Mutations in a minibinder against a Streptomyces SUKH-3 domain protein

The starting design was a 70-residue minibinder that laid its second and third helices against strands and loops of a SUKH-3 domain containing protein from Streptomyces. All structures and binding effects described here were computed, not measured in a laboratory.

Target sequence: MRPRTRPVRHNRSDLMTDNTMAGRWSPKTDRVLREAGWTPQRRVATEQWERTLRESDGFSAHEKVRAFLAEFGGLTFALTGAGAKVALLPFSINPLEGQWESDIFEEMSEYAGTAVYPIGEMAKGHLFLGMAEDGSIFRGRDAVDFFAESGDQALDKLIVGYR

Starting binder sequence: DDELEEIKEKLEALKEAVQNNEIDIRDGFEEILDIFDEFDAEERDEENEEYQEVDKLANEILMMLLSRAQ

Structure prediction before any mutation:
Amino acid sequence: MRPRTRPVRHNRSDLMTDNTMAGRWSPKTDRVLREAGWTPQRRVATEQWERTLRESDGFSAHEKVRAFLAEFGGLTFALTGAGAKVALLPFSINPLEGQWESDIFEEMSEYAGTAVYPIGEMAKGHLFLGMAEDGSIFRGRDAVDFFAESGDQALDKLIVGYR
Amino acid sequence: DDELEEIKEKLEALKEAVQNNEIDIRDGFEEILDIFDEFDAEERDEENEEYQEVDKLANEILMMLLSRAQ
């Protein structure tokens, strides 16, 4: 005989997962990230990327970018179709997209007023993405602009389709 | 025929359509991504002025589309 009372909602594992979702991004972004291979516990090594970019371009990773790349580095998103405000553009989180592009990231750094480190690309490699020391995100190639206040917001904008 | 010249003509038409609000923004993004596929299939010649001009025009249009999304 099964009890008629509603089941207790608070499974300890579910609460930890929901806490990771709280305030970071939309439910759509959470689903897309998980489909791409993200989990709240995801940690990837960043040392080889850091070494490669330091040797090729003199980039020096700051703490916020190292944390971001450890969680999201290596993920790719083959998005298509309509987003909320813009079309969904494919993108990837891979700092090696910035290899040999130090002049572009120097321009981003001048625009941002602080060092900007490569984190990936969007629009089939036609725009680069970078993270400033305070965690804010910039994009560009020929022209540069501010994109997002944080890596989490950037992912949400890219996946939901905000400019 | 010169594929770069054909690509440039497509980009100039797209730029005008975007500037004049004559194209749905979603269609504009689809078109610029298709043009990127054509352009990326061309032989790279980053020291050629025509290649550089077409490449810069494509990037300009992408940024215009991103700035106009509502």
């Amino acid at each position: 005989m099964r009890p008629r009372t509603r089941p207790v909602r608070h499974n300890r594992s579910d609460l930890m997962t929901d806490n990771t979702m709280a305030g970071r991004w939309s439910p759509k972004t959470d689903r897309v990230l998980r489909e791409a291979g993200w989990t709240p516990q995801r940690r990837v090594a960043t040392e080889q990327w850091e070494r490669t970019l330091r040797e090729s371009d003199g980039f020096s990773a700051h703490e916020k970018v190292r944390a971001f790349l450890a969680e999201f580095g290596g993920l790719t998103f083959a998005l298509t179709g309509a987003g909320a405000k813009v079309a969904l553009l494919p993108f990837s989180i891979n700092p090696l997209e910035g290899q040999w592009e130090s002049d572009i990231f120097e321009e981003m750094s001048e625009y941002a007023g602080t060092a900007v480190y490569p984190i990936g690309e969007m629009a089939k490699g036609h725009l680069f993405l970078g993270m400033a020391e305070d965690g804010s995100i910039f994009r560009g190639r020929d022209a540069v602009d501010f994109f997002a206040e944080s890596g989490d917001q950037a992912l949400d904008k890219l996946i939901v389709g905000y400019r | 025929d010169d594929e770069l010249e054909e690509i440039k003509e497509k980009l100039e038409a797209l730029k005008e359509a975007v500037q004049n609000n004559e194209i749905d923004i979603r269609d504009g993004f689809e078109e610029i991504l298709d043009i990127f596929d054509e352009f990326d299939a061309e032989e790279r010649d980053e020291e050629n002025e025509e290649y550089q001009e077409v490449d810069k025009l494509a990037n300009e249009i992408l940024m215009m589309l991103l700035s106009r999304a509502q």

On binder helix 2, R26, F29 and L33 lay along target loop residues A82, V86, A87 and L89. Binder L33 also met target K124, which formed a salt bridge with binder D37, while binder F36 and D40 engaged target H126. On helix 3, D55 paired with target R141, and N59 hydrogen-bonded to the backbone of target H126. Binder L62, M63 and L66 together covered target A123, L127 and R139. Near the binder's C terminus, S67 and A69 reached target R163 and V86, respectively.

1. The double mutation L33F and L62Y was predicted to be very harmful. In the starting design, L33 had rested against target L89 and K124, and L62 against target A123 and L127. The mutant could not be placed on the target with confidence. Aromatic rings may have been too bulky for these leucine sites, although neither mutation was tested alone.

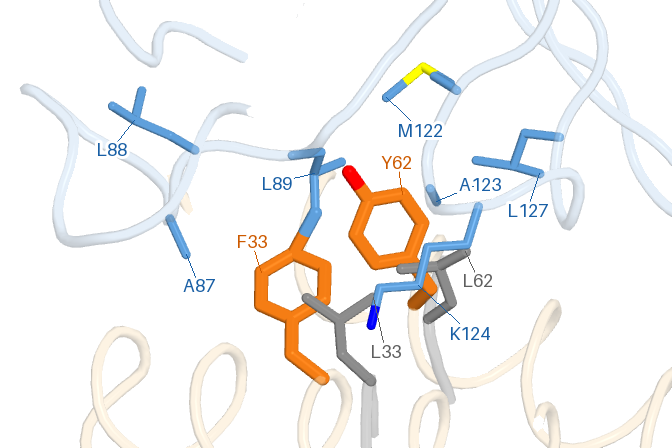
Binder mutations L33F and L62Y, with old side chains in gray, new ones in orange, and target residues including L89, A123, K124 and L127 in blue. Throughout, dashed lines are the polar contacts of just the one model drawn; only those that persist from model to model count as bonds in the text.

2. With L33Y, F36N and L62Q, predicted affinity fell far below that of the starting design. The mutations replaced both leucines and the ring that had leaned on target H126, and no reliable binding mode emerged. All three added polar groups, so a loss of hydrophobic contact was a plausible shared cause.

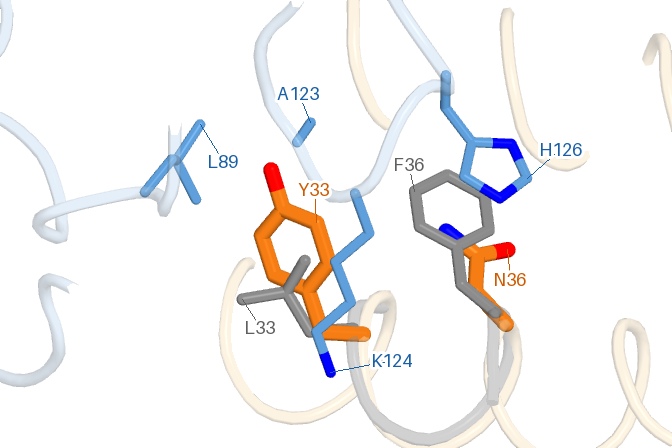
L33Y and F36N, with the mutant laid onto the earlier design's pose, beside target L89, A123, K124 and H126.

3. Combining R26E, F29W and L33I made the modelled interaction weaker. R26 had touched target A82, F29 had nestled among target V86, A87 and L89, and L33 had spanned target L89 and K124. The mutant's position was too uncertain to assign new contacts, and the effects of charge reversal, a larger ring and altered branching could not be separated.

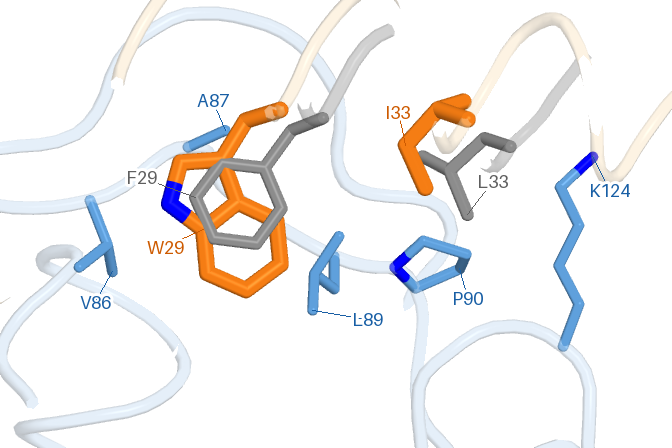
F29W and L33I near target V86, A87, L89, P90 and K124.

4. L66D, on helix 3, was predicted to diminish binding sharply. The leucine had lain against target R139, in a strand. Although aspartate can pair with arginine, the mutant found no dependable placement. This suggested that the site suited a nonpolar side chain better than a short carboxylate, which is costly to remove from water.

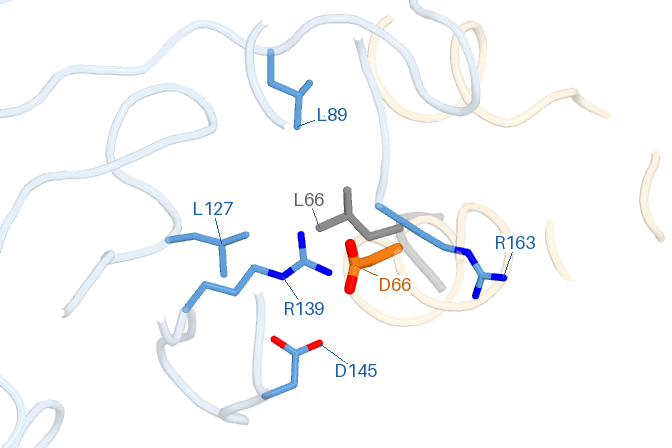
L66D, with the mutant superposed on the earlier pose, among target L89, L127, R139, D145 and R163.

5. R68K, in the binder's C-terminal loop, was predicted to be helpful, and this mutant became the running best. Neither arginine nor lysine held a steady contact with the target. Elsewhere, binder L33 gained contact with target P90, and binder R26 lost contact with target A82. These indirect shifts did not clearly explain the gain.

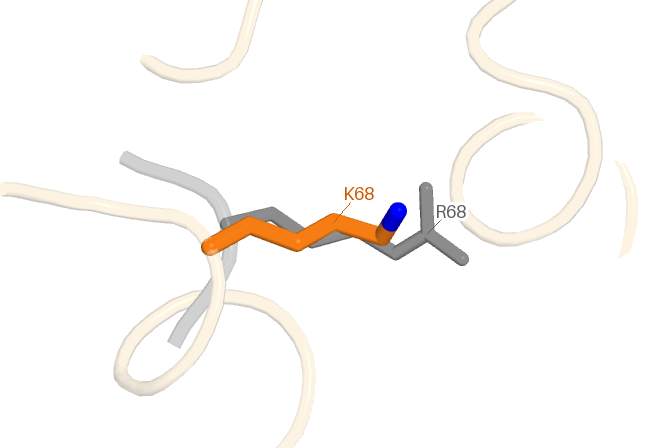
R68K, with no target residue close enough to be drawn.

6. Q70W, added to the R68K design, left predicted affinity about the same and was not kept. The terminal glutamine had rested on target R163. Tryptophan instead lay along target A82, G83, K85, V86 and A87, hydrogen-bonded to the backbone of G83 and A84, and made a main-chain hydrogen bond with K85. The broader contact brought no net benefit, perhaps because ordering a flexible chain end carries a cost.

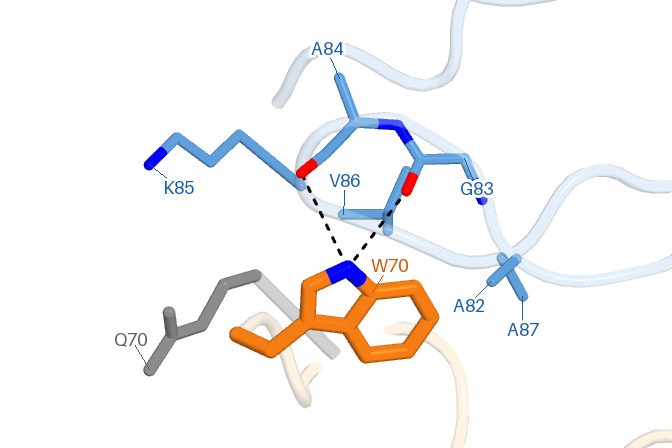
Q70W, with the old binder laid onto the new pose, alongside target residues A82 through A87.

7. Q70E weakened the modelled interaction relative to the running best. Glutamate preserved the contact with target R163 and added a salt bridge to it, but binder L33 lost its contact with target P90. An ion pair at a chain end may have been worth too little to offset poorer nonpolar contact on helix 2.

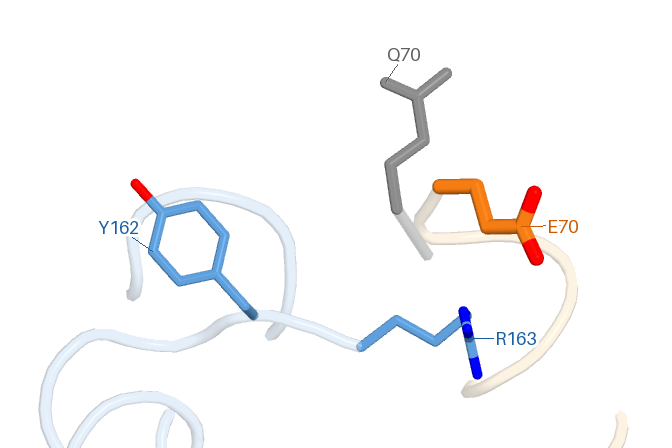
Q70E beside target Y162 and R163.

8. D27Y, on helix 2, was predicted to be harmful. Neither residue engaged the target consistently. Binder R26 gained a hydrogen bond to the backbone of target G83, and binder A69 came against target V86, so the contacts did not account for the decline.

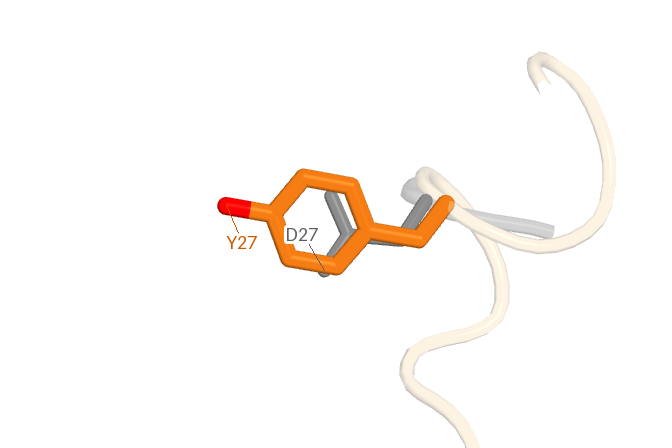
D27Y, with no target residue near enough to appear.

9. Predicted affinity fell steeply with D40S. The aspartate, on helix 2, had hydrogen-bonded to target H126, and the serine mutant had no well-defined position on the target. Serine can also form hydrogen bonds, but it probably lacked the reach or the negative charge that suited this histidine.

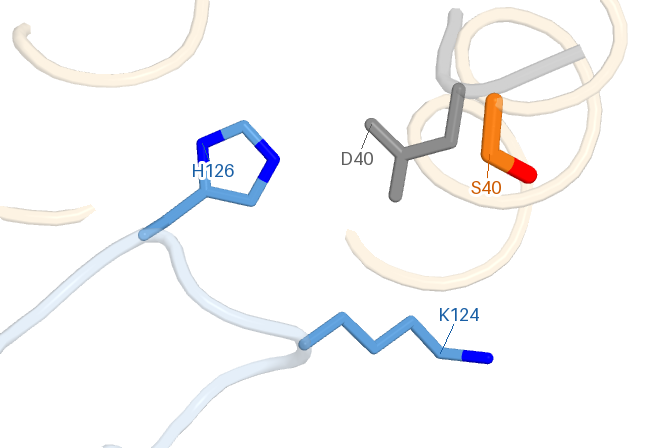
D40S near target K124 and H126.

10. M63Q made the modelled interaction much weaker. Methionine had extended from helix 3 onto target L127, a strand residue, and with glutamine the complex could not be modelled confidently. Because the two side chains are similar in length, the likelier problem was a polar amide facing a hydrophobic surface.

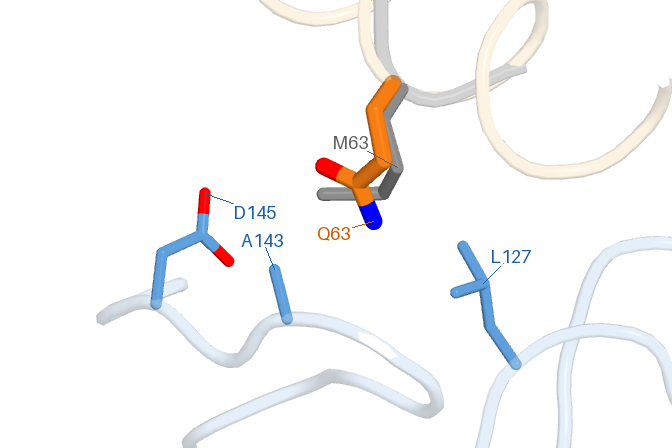
M63Q, with the mutant overlaid on the earlier pose, near target L127, A143 and D145.

11. L62I was predicted to diminish binding greatly. Leucine had fitted against target A123 and L127, whereas its isomer gave no trustworthy arrangement of the complex. Size and hydrophobicity were essentially conserved, which pointed to shape: isoleucine branches closer to the backbone and is less favorable in a helix. A preference for leucine was also consistent with mutants 1 and 2.

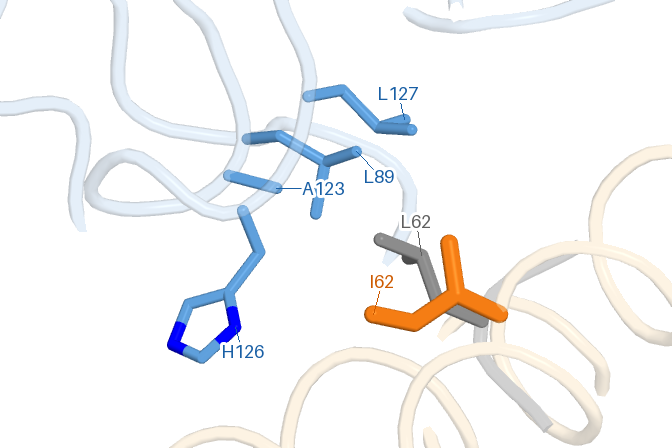
L62I, with the mutant laid onto the earlier pose, among target L89, A123, H126 and L127.

12. Together, R26V, D55R and M63W were predicted to boost binding greatly, and all three joined R68K in the running best. Where methionine had reached only target L127, W63 also covered target R139, G140, A143, V144 and D145 and hydrogen-bonded to the backbone of R141. D55R exchanged a salt bridge with target R141 for one with target D142, while lying against R141 despite their like charges. R26V shifted that position's contact from target V86 to G81 and A82. Binder N59 traded its packing against target R141 for a hydrogen bond to that residue's backbone, and binder A69 met target V86. The broad indole contact offered an appealing explanation, but no mutant isolated its contribution.

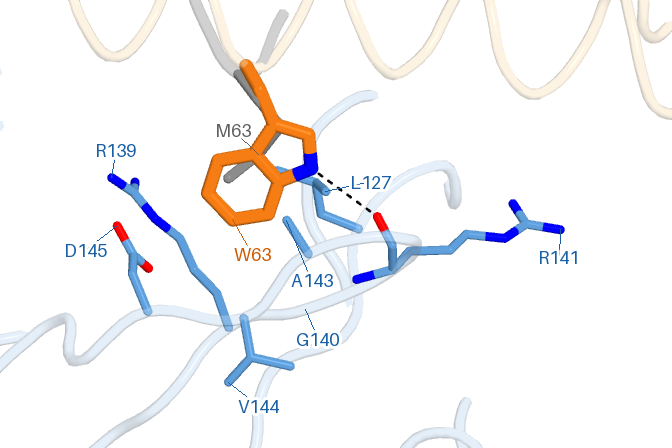
M63W with target L127, R139, G140, R141, A143, V144 and D145.

13. N59V was predicted to be harmless but brought no gain, so the running best retained asparagine. N59, on helix 3, had hydrogen-bonded to the backbone of target H126 and R141. Valine instead sat against target R141 and D142, and binder L66 gained a backbone hydrogen bond with target R163. The new contacts may have roughly compensated for those lost.

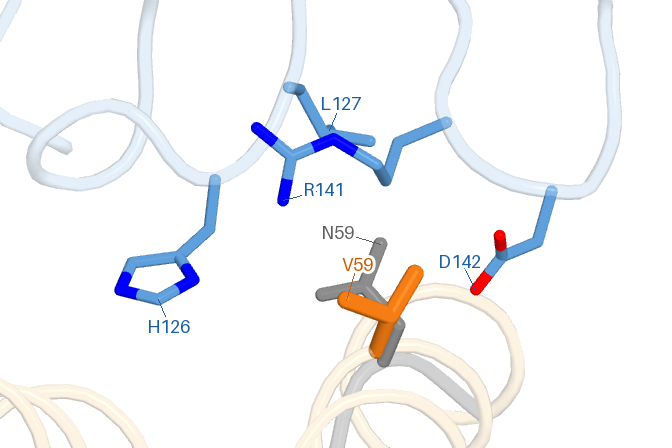
N59V beside target H126, L127, R141 and D142.

14. With F29A and N48D, predicted affinity rose, and both mutations were carried forward. F29 had pressed against target A87 and L89, which alanine only grazed. Binder position 48, in a loop, had no lasting target contact before or after. Binder Q70 left target R163 and formed a main-chain hydrogen bond with target K85, while binder A69 parted from target V86. Removing the ring may have let the binder's tail settle differently, though an indirect effect of N48D could not be excluded.

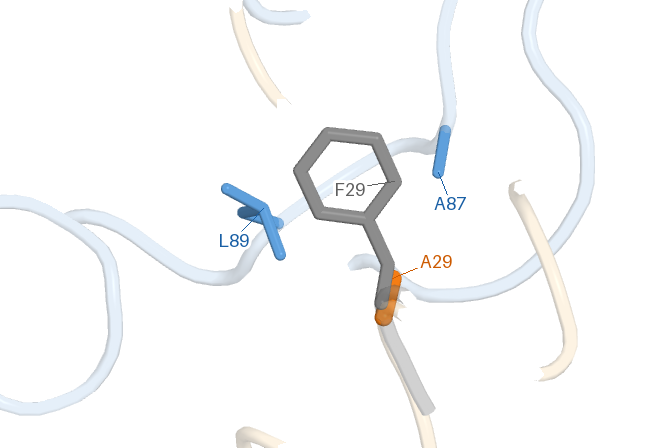
F29A opposite target A87 and L89.

15. The combination of F36Y, R55K and S67N was predicted to diminish binding and was not retained. Tyrosine kept the ring contact with target H126. N67 made a backbone hydrogen bond with target R163, which serine had only brushed, and binder N59 again lay against target R141. K55, however, lost arginine's salt bridge with target D142 and its packing against R141, while remaining near that residue's positive charge. Uncompensated repulsion was a reasonable explanation, but the mutations were not tested separately.

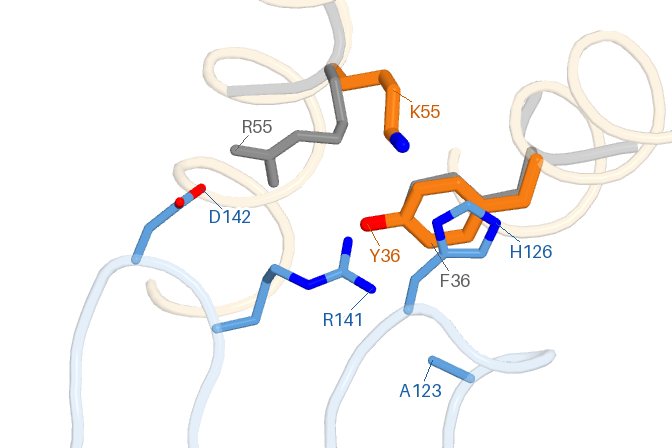
R55K and F36Y with target A123, H126, R141 and D142.

16. E30D, on helix 2, left the modelled interaction essentially unchanged, and the running best kept glutamate. E30 had made no persistent target contact, and the shorter aspartate only skimmed target T80. This was consistent with a peripheral position at which either acidic side chain served.

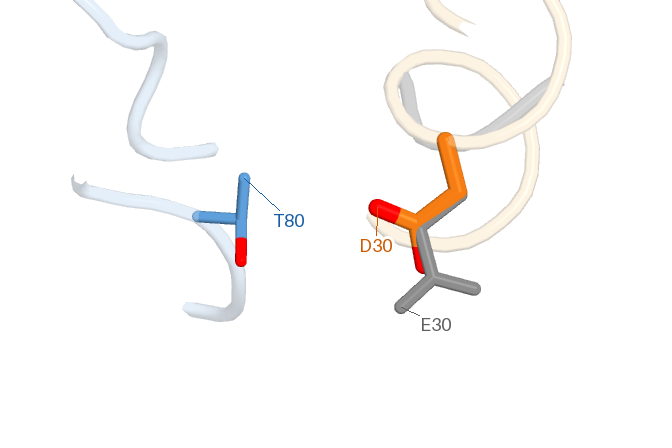
E30D near target T80.

The best design overall was mutant 14, which carried R26V, F29A, N48D, D55R, M63W and R68K. Its predicted binding was far stronger than that of the starting design, and its interface was modelled with confidence.

Final binder sequence: DDELEEIKEKLEALKEAVQNNEIDIVDGAEEILDIFDEFDAEERDEEDEEYQEVRKLANEILWMLLSKAQ

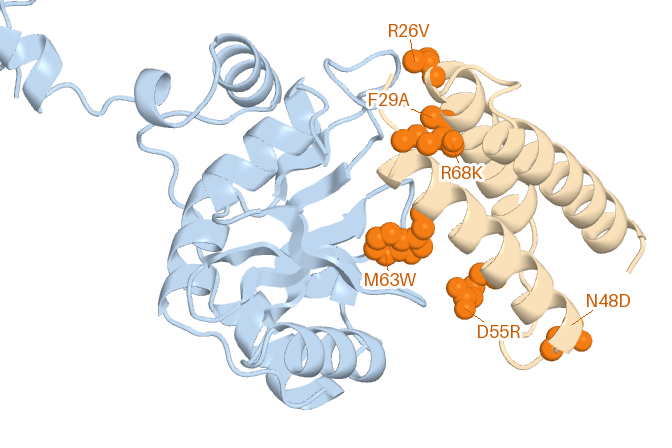
The whole final complex, with the target in pale blue, the binder in pale orange, and side chains that differ from the starting design as orange spheres.

Taken together, the predictions favored a hydrophobic face on helix 3, directed at the target strands around L127 and R139. Single mutations supported leucine over isoleucine at binder position 62 and nonpolar side chains at 63 and 66, although L66 was not among the final design's steady contacts. The best combination placed tryptophan at 63, spanning target L127 and much of R139 to D145, and arginine at 55, paired with target D142. Binder position 59 accepted either asparagine or valine.

On helix 2, the predictions favored aspartate at 40 for its hydrogen bond to target H126. The best design also kept F36 against that histidine, L33 against target L89, P90, A123 and K124, and the untested D37 paired with target K124. Small side chains at binder positions 26 and 29 suited the target loop from G81 to L89, though the evidence for these, as for 33, 36 and 55, came only from combined mutations.

The predictions argued against polar replacements in the hydrophobic face of helix 3, reshaping L62, serine at 40, and possibly a positive charge near target R141 without a compensating salt bridge. They also gave no reward for simply adding contacts at the binder's last residue.